# A minibinder against the LytTR-type domain of RcoM 1

The target is the HTH LytTR-type domain of RcoM 1, a heme-containing CO-sensing transcriptional regulator from Paraburkholderia xenovorans: IPVYRKNRVILLDLKDIVRFQGDGHYTTIVTRDDRYLSNLSLADLELRLDSSIYLRVHRSHIVSLQYAVELVKLDESVNLVMDDAEQTQVPVSRSRTAQLKELLGV

The starting minibinder has 84 residues: MIEISKEEMRELHERLKKREKESGGRDVWVFFIKFRFLVRLKGEKLYVRNPKTGREKIMDIKAELGDKAEFTAKELENVMEELQ

Predicted complex (target, then binder):
Amino acid sequence: IPVYRKNRVILLDLKDIVRFQGDGHYTTIVTRDDRYLSNLSLADLELRLDSSIYLRVHRSHIVSLQYAVELVKLDESVNLVMDDAEQTQVPVSRSRTAQLKELLGV
Amino acid sequence: MIEISKEEMRELHERLKKREKESGGRDVWVFFIKFRFLVRLKGEKLYVRNPKTGREKIMDIKAELGDKAEFTAKELENVMEELQ
Repeated sequence: IPVYRKNRVILLDLKDIVRFQGDGHYTTIVTRDDRYLSNLSLADLELRLDSSIYLRVHRSHIVSLQYAVELVKLDESVNLVMDDAEQTQVPVSRSRTAQLKELLGV
Repeated sequence: MIEISKEEMRELHERLKKREKESGGRDVWVFFIKFRFLVRLKGEKLYVRNPKTGREKIMDIKAELGDKAEFTAKELENVMEELQ
């Protein structure tokens, strides 16, 4: 996946990517060690990525299931904790919860 | 076969305590993806549930594991095996 850092185009290995986060203008690609920018939208990325490994869990988030650590349920809210440096809690939209649970075997 | 290292048990317990504190006393269930079990910490009780079978058991757990982390990991492994 081509990404930008310090005005360079870098090819990231997909296996190193923990998650993708959209902010309306750019997509931030998060690895365990670093963050990179991409001009690809989450919708574009979702079409290109292997959906058995990368799941769009929220309008602003795609996650790698290989880096998912725990699923936290509090009342109606579901959050997925990722194995990045910050152990980010990613919200899971209600419409995506059933698909996520099926893929995790919950 | 489910195997939990003492380091993993310490980390799991600290995460559960953090989730309990964040919940403000509400019931929070955590699915640990590596181990594929639902777990809920309430005080010194650990509720363990297999989501596939719906079977559940409660085990005692100290607020601080100290040097008992390996023993506690083995207890949890046995509980998870029982709930298959």

The site is a strand edge, target Val69 to Leu74, which pairs with the binder's first strand. The binder's first helix and the following loop offer arginines to target Glu70 and Asp75, while binder Phe31 and Ile33 reach a nonpolar patch that includes target Leu104 and Val106.

All structures and binding effects here are computed, and none has been measured. Each variant is made from and compared with the parent sequence, the best design up to that point.

## The paired strands and their flanks

We begin with V30Y and R36T. Binder Val30 rests against target Glu70 and Val72, and binder Arg36 hydrogen-bonds to the backbone of target Leu104. By the model, this variant is far less likely to bind. It has no reliable placement on the target, so crowding by tyrosine and loss of the hydrogen bond are only possible explanations.

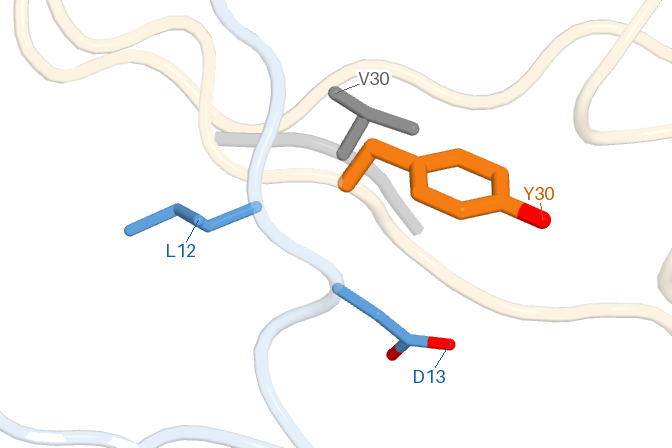
V30Y near target Leu12 and Asp13, with the old binder laid onto the new pose, the old side chain gray, the new one orange and target residues blue. Throughout, dashed lines are the polar contacts of just the one model drawn; the discussion ignores those that don't recur across predictions.

E14R and L38W alter the binder's first helix and second strand, where neither old residue holds a target contact. The model finds binding more likely, and both changes enter the parent sequence. Arg14 makes no lasting contact here, but Trp38 lies against target Leu71 and Lys73. The indole plausibly spans a gap that leucine cannot, although this pair does not isolate its effect.

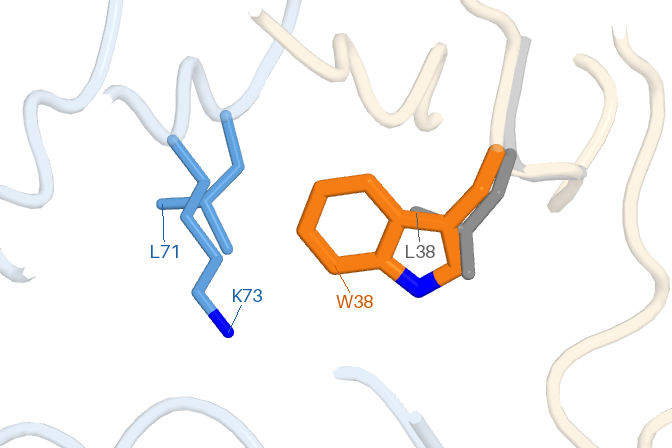
L38W with target Leu71 and Lys73.

Next come D27F and F31W. Binder Asp27 grazes target Lys73 to Asp75, while Phe31 shares a backbone hydrogen bond with target Leu71 and touches target Val106. Predicted binding becomes far less likely. Trp31 keeps the bond and contacts target Leu71, Leu104 and Val106, but binder Arg19, Ile33 and Pro51 each lose a contact. The larger ring may push the surrounding interface out of fit.

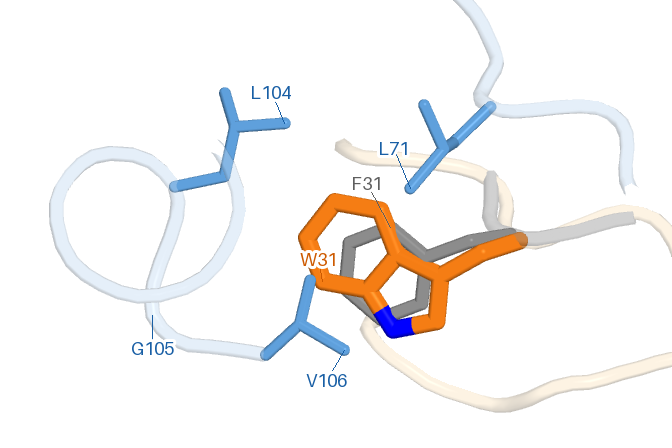
F31W with target Leu71, Leu104, Gly105 and Val106.

V28I and W29H replace binder Val28, which brushes target Val72 to Leu74, and binder Trp29, whose backbone pairs with target Lys73. The modelled chance of binding hardly moves, and the parent stays. Ile28 settles against target Val72 and Leu74, and His29 keeps the pairing, which does not appear to need the indole.

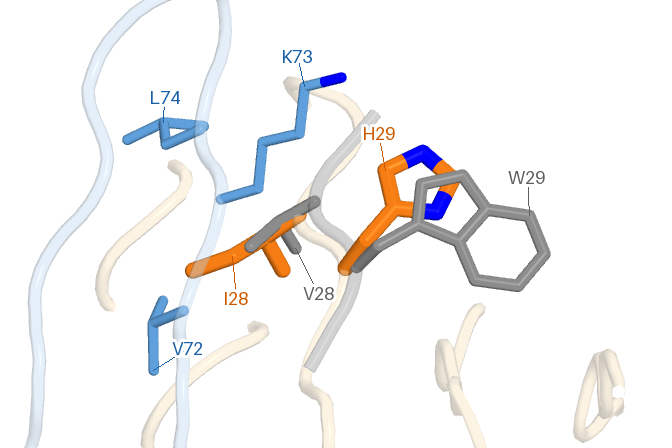
V28I and W29H with target Val72, Lys73 and Leu74.

R26Y and F31R change the binder arginine that leans on target Leu74 and forms a salt bridge with Asp75, along with the ring touching target Val106. The model makes this variant far less likely to bind. The pose shifts, with Arg31 bonding to the backbone of target Leu65 and Ala68. Both the salt bridge and binder Trp29's pairing disappear, suggesting that a charge in the nonpolar patch may upset the strand alignment.

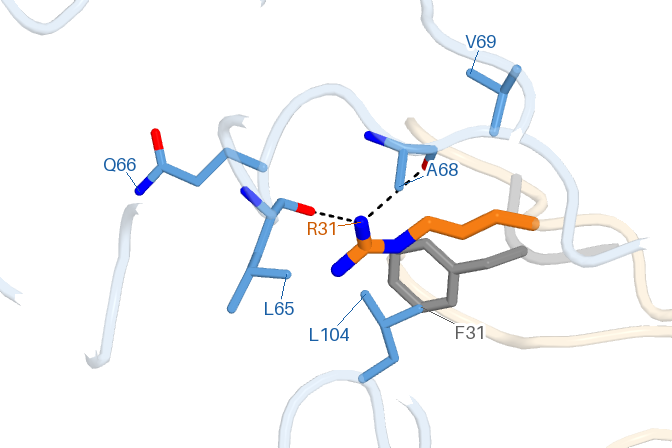
F31R near target Leu65, Ala68, Val69 and Leu104, with the old binder laid onto the new pose.

V28A and F32L shrink the binder's lightly engaged Val28 and its Phe32, which lies on target Glu70. Binding is more likely by the model, and both are carried forward. The new side chains only skim the target, while binder Arg15 now presses against target Glu70; binder Trp38 and Pro51 each lose a contact. Removing the ring may give the arginine better access to its acidic partner.

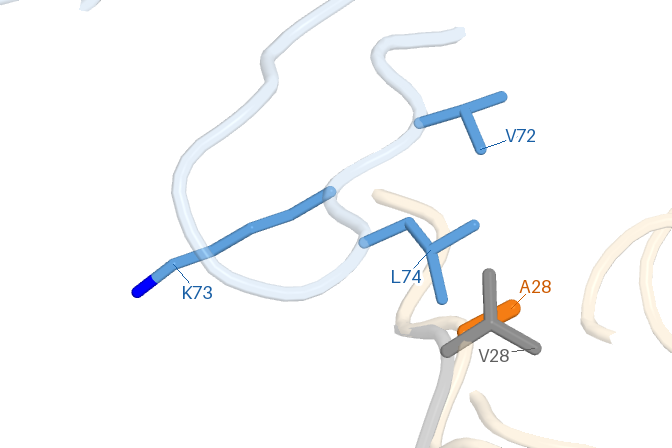
V28A with target Val72, Lys73 and Leu74.

## The helices and the rim of the site

K62P and E77K affect a loop and the second helix of the binder, at positions without steady target contacts. The prediction is about the same, so neither is kept. Both new residues remain off the interface, and some added packing elsewhere brings no evident benefit.

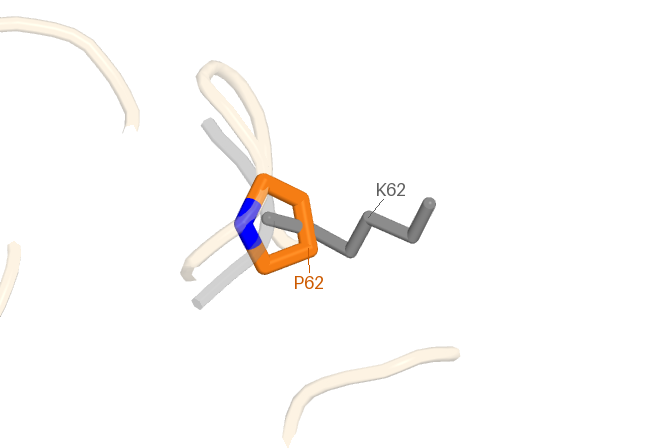
K62P, with no target residue close enough to draw.

R26K and R36K swap the binder arginines that engage target Leu74 and Asp75 and the backbone of target Leu104. This variant is about as likely to bind, by the model, and the parent stands. The lysines reproduce those contacts, so a flexible, positively charged side chain seems sufficient at both places.

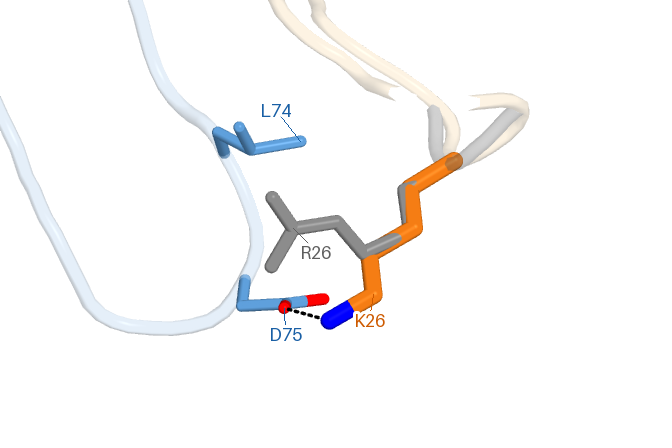
R26K with target Leu74 and Asp75.

In the binder's first helix, L12I changes a residue with no lasting target contact, and S23A one that just reaches target Leu74. The model rates binding slightly more likely, and both join the parent sequence. Ile12 stays off the target, while Ala23 nestles against that leucine. A methyl group may suit this neighbor better than a hydroxyl, and alanine also favors helices.

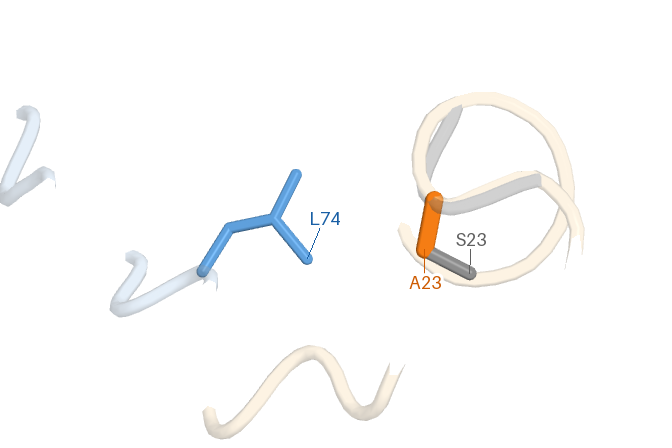
S23A with target Leu74.

R15Y and W38L replace binder Arg15, salt-bridged to target Glu70, and binder Trp38, now resting on target Lys73 and Val106. The predicted likelihood of binding falls sharply. No dependable pose emerges; losing either the charge pair or the broad ring could be responsible.

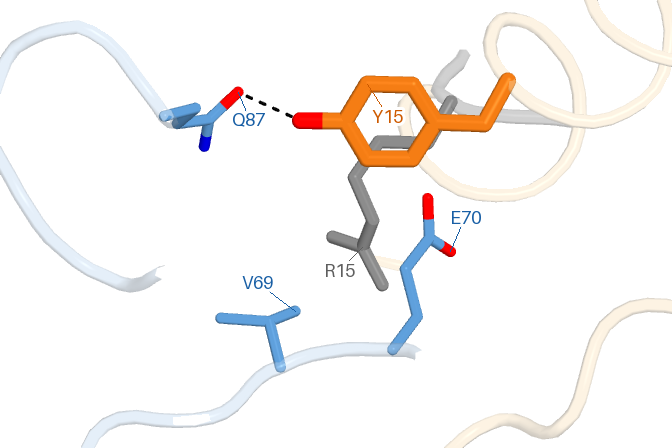
R15Y with target Val69, Glu70 and Gln87.

F71K and Q84L lie in the binder's second helix and at its C terminus, neither steadily touching the target. Modelled binding is essentially unchanged, and neither is retained. Binder Ala23 slips off target Leu74, but the new residues stay clear of the site, probably explaining the indifference.

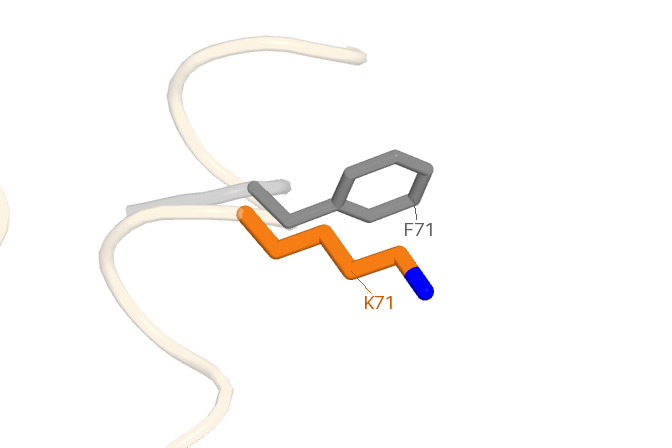
F71K, with no target residue near enough to show.

R36K is then paired with Q84L, combining the binder's hydrogen bond donor to target Leu104 with its unengaged terminus. The model sees little difference, leaving the parent in place. Lys36 makes the same backbone bond and Leu84 finds no partner, so the interface seems preserved.

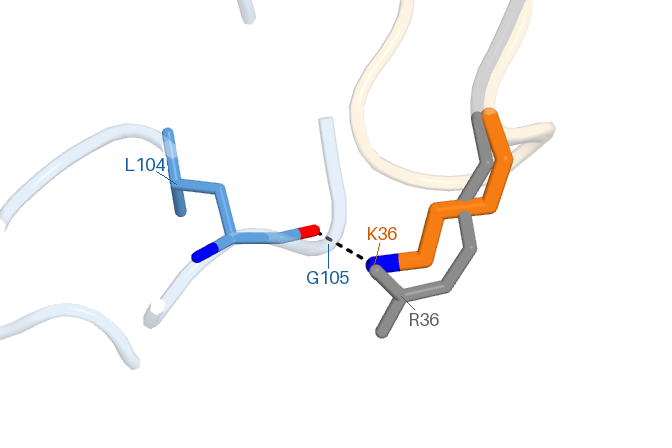
R36K with target Leu104 and Gly105.

A28V also comes with R36K; binder Ala28 grazes target Lys73 and Leu74, and binder Arg36 bonds to target Leu104. Binding is predicted to be about equally likely, and the parent remains. Val28 rests on target Leu74 and Lys36 keeps the bond. This tolerance of valine hints that F32L mattered more than V28A earlier.

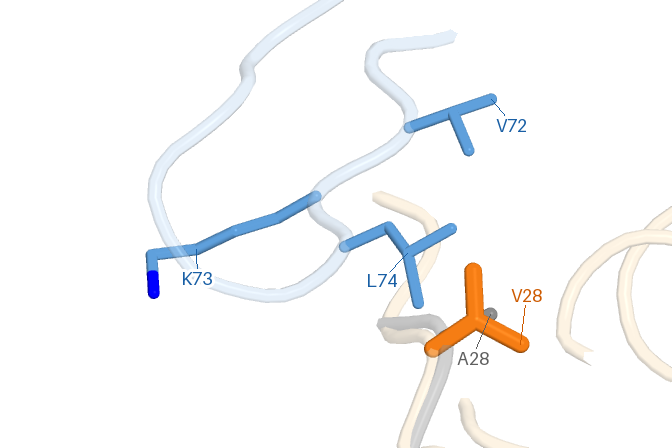
A28V with target Val72, Lys73 and Leu74.

## Around target Glu70 and the nonpolar patch

R19Y and L32W replace binder Arg19, which forms a salt bridge with target Glu70 and touches Val72, and binder Leu32, which skims target Val69 and Glu70. By the model, the variant is less likely to bind. Tyr19 hydrogen-bonds to the glutamate and covers both old partners, while Trp32 remains marginal. Trading a charge pair for a neutral bond may be the cost, along with lost bonds from the binder helix to target Gln87 and Gln89.

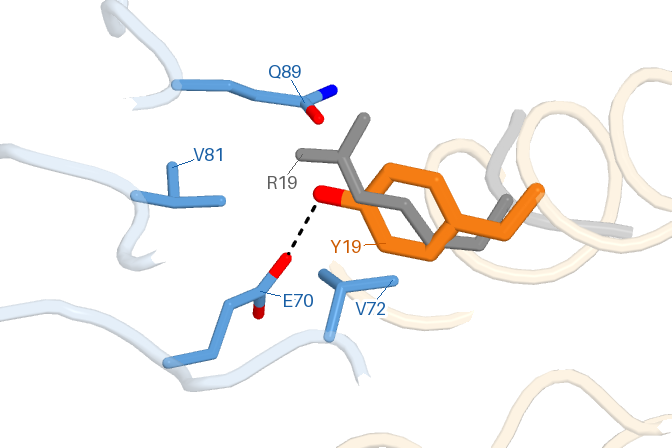
R19Y with target Glu70, Val72, Val81 and Gln89.

L32F and W38L restore two starting residues, replacing the binder's marginal Leu32 and the Trp38 that covers target Lys73 and Val106. The model judges binding far less likely. Phe32 returns to target Glu70, but Leu38 holds no contact. Since an earlier parent accommodates Phe32, the missing indole is the likelier main cause, though both may contribute.

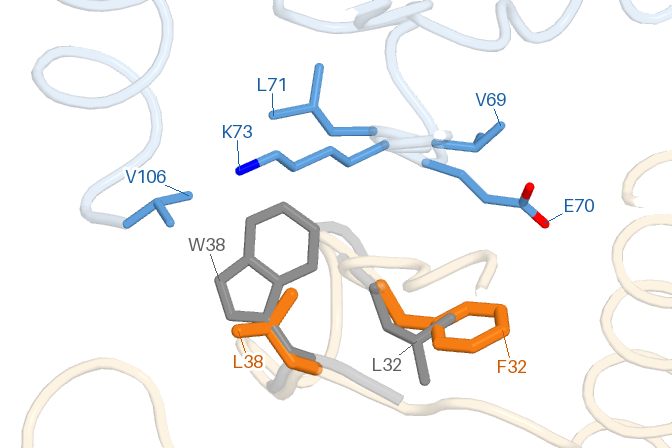
L32F and W38L with target Val69, Glu70, Leu71, Lys73 and Val106.

R14E and R36K change binder Arg14, which in this parent hydrogen-bonds to target Gln87, and the arginine bonded to target Leu104. The predicted chance of binding holds steady, and the parent is kept. Glu14 loses its contact while Lys36 retains its own. Arg14 thus looks dispensable, pointing to L38W as the source of their earlier joint gain.

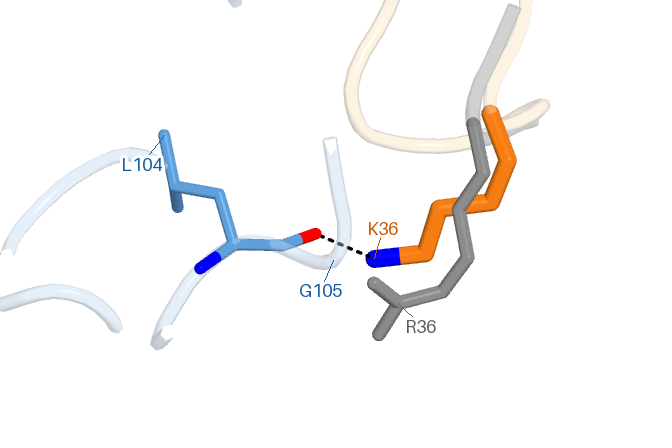
R36K beside target Leu104 and Gly105.

R10K and F31Y involve binder Arg10, which has no steady partner, and binder Phe31, now lying on target Leu71 and Val106. Binding is about as likely in the model, so neither is adopted. Tyr31 preserves the packing and backbone bond; binder Glu11 gains a hydrogen bond and binder Arg36 loses one. A six-membered ring appears to fit here, even with a hydroxyl.

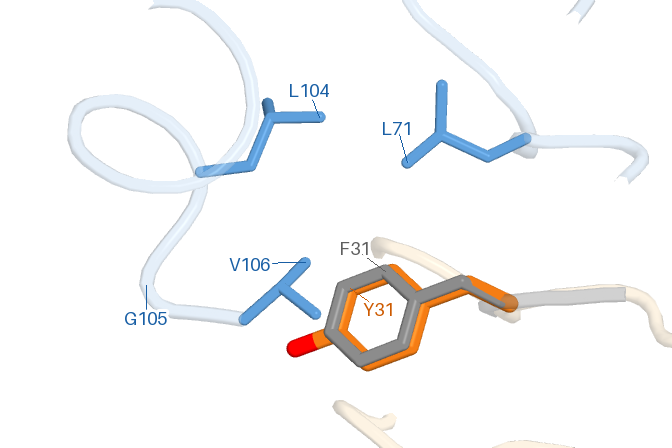
F31Y with target Leu71, Leu104, Gly105 and Val106.

A28W and I33M change the binder's peripheral Ala28 and its Ile33, which sits among target Ala68, Val69, Glu70 and Leu104 and pairs with the Val69 backbone. The model gives much the same likelihood of binding, and the parent stays. Met33 keeps all those contacts, and Trp28 reaches target Leu74 amid gains and losses elsewhere. Flexible methionine probably fills the space much as isoleucine does.

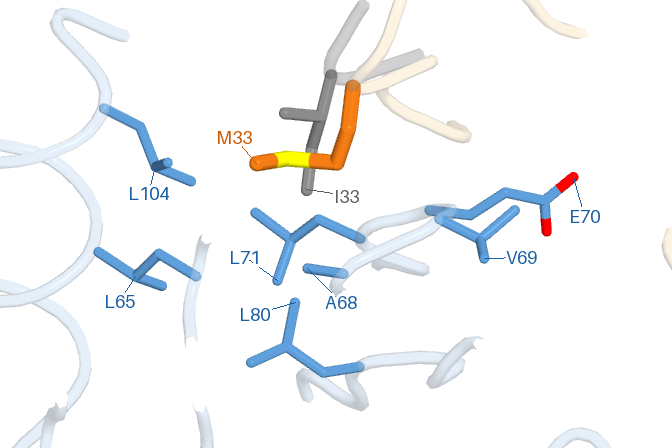
I33M with target Ala68, Val69, Glu70, Leu80 and Leu104.

R26H and I33V replace the binder arginine spanning target Leu74 and Asp75 and shorten that same isoleucine. This variant is less likely to bind, by the model. His26 hydrogen-bonds to target Asp75 but gives up the salt bridge and the leucine contact, while Val33 keeps its partners. The lost charge is a plausible cause, though valine may also fill the patch less fully.

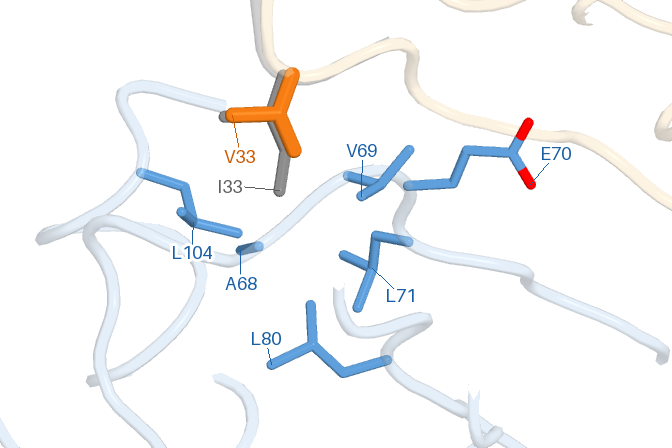
I33V with target Ala68, Val69, Glu70, Leu71, Leu80 and Leu104.

## The whole interface

The best design carries L12I, E14R, S23A, V28A, F32L and L38W: MIEISKEEMREIHRRLKKREKEAGGRDAWVFLIKFRFWVRLKGEKLYVRNPKTGREKIMDIKAELGDKAEFTAKELENVMEELQ

By the model, it is far more likely to bind than the starting design, and its interface is confidently predicted.

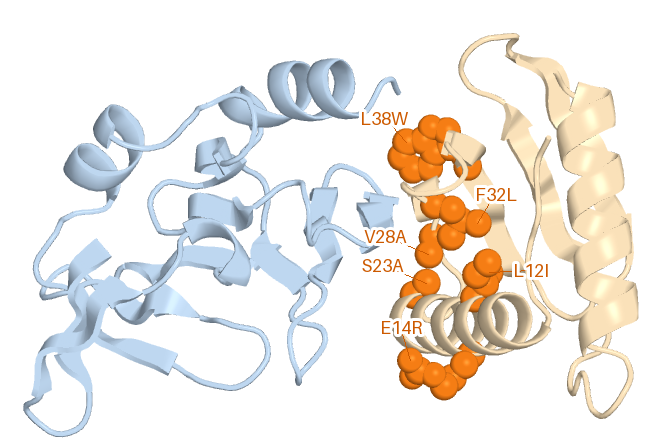
The final complex, with the target pale blue, the binder pale orange and side chains that differ from the start as orange spheres.

The predictions favor a binder whose backbone at positions 29, 31 and 33 pairs with target Lys73, Leu71 and Val69. Beside that pairing, they favor phenylalanine or tyrosine at binder position 31, isoleucine or methionine at 33, and tryptophan at 38 to cover target Lys73 and Val106. They also favor positive charge: binder arginines at 15 and 19 for target Glu70, and arginine or lysine at 26 and 36 for target Asp75 and the Leu104 backbone. Alanine at binder position 23 and leucine at 32 appear helpful, while 28 accepts nonpolar side chains of many sizes.

Because the changes come in pairs, individual cautions remain inferences. The predictions argue against binder tyrosine at 30, tryptophan or arginine at 31, leucine at 38, and neutral replacements for the arginines facing the target's acidic residues.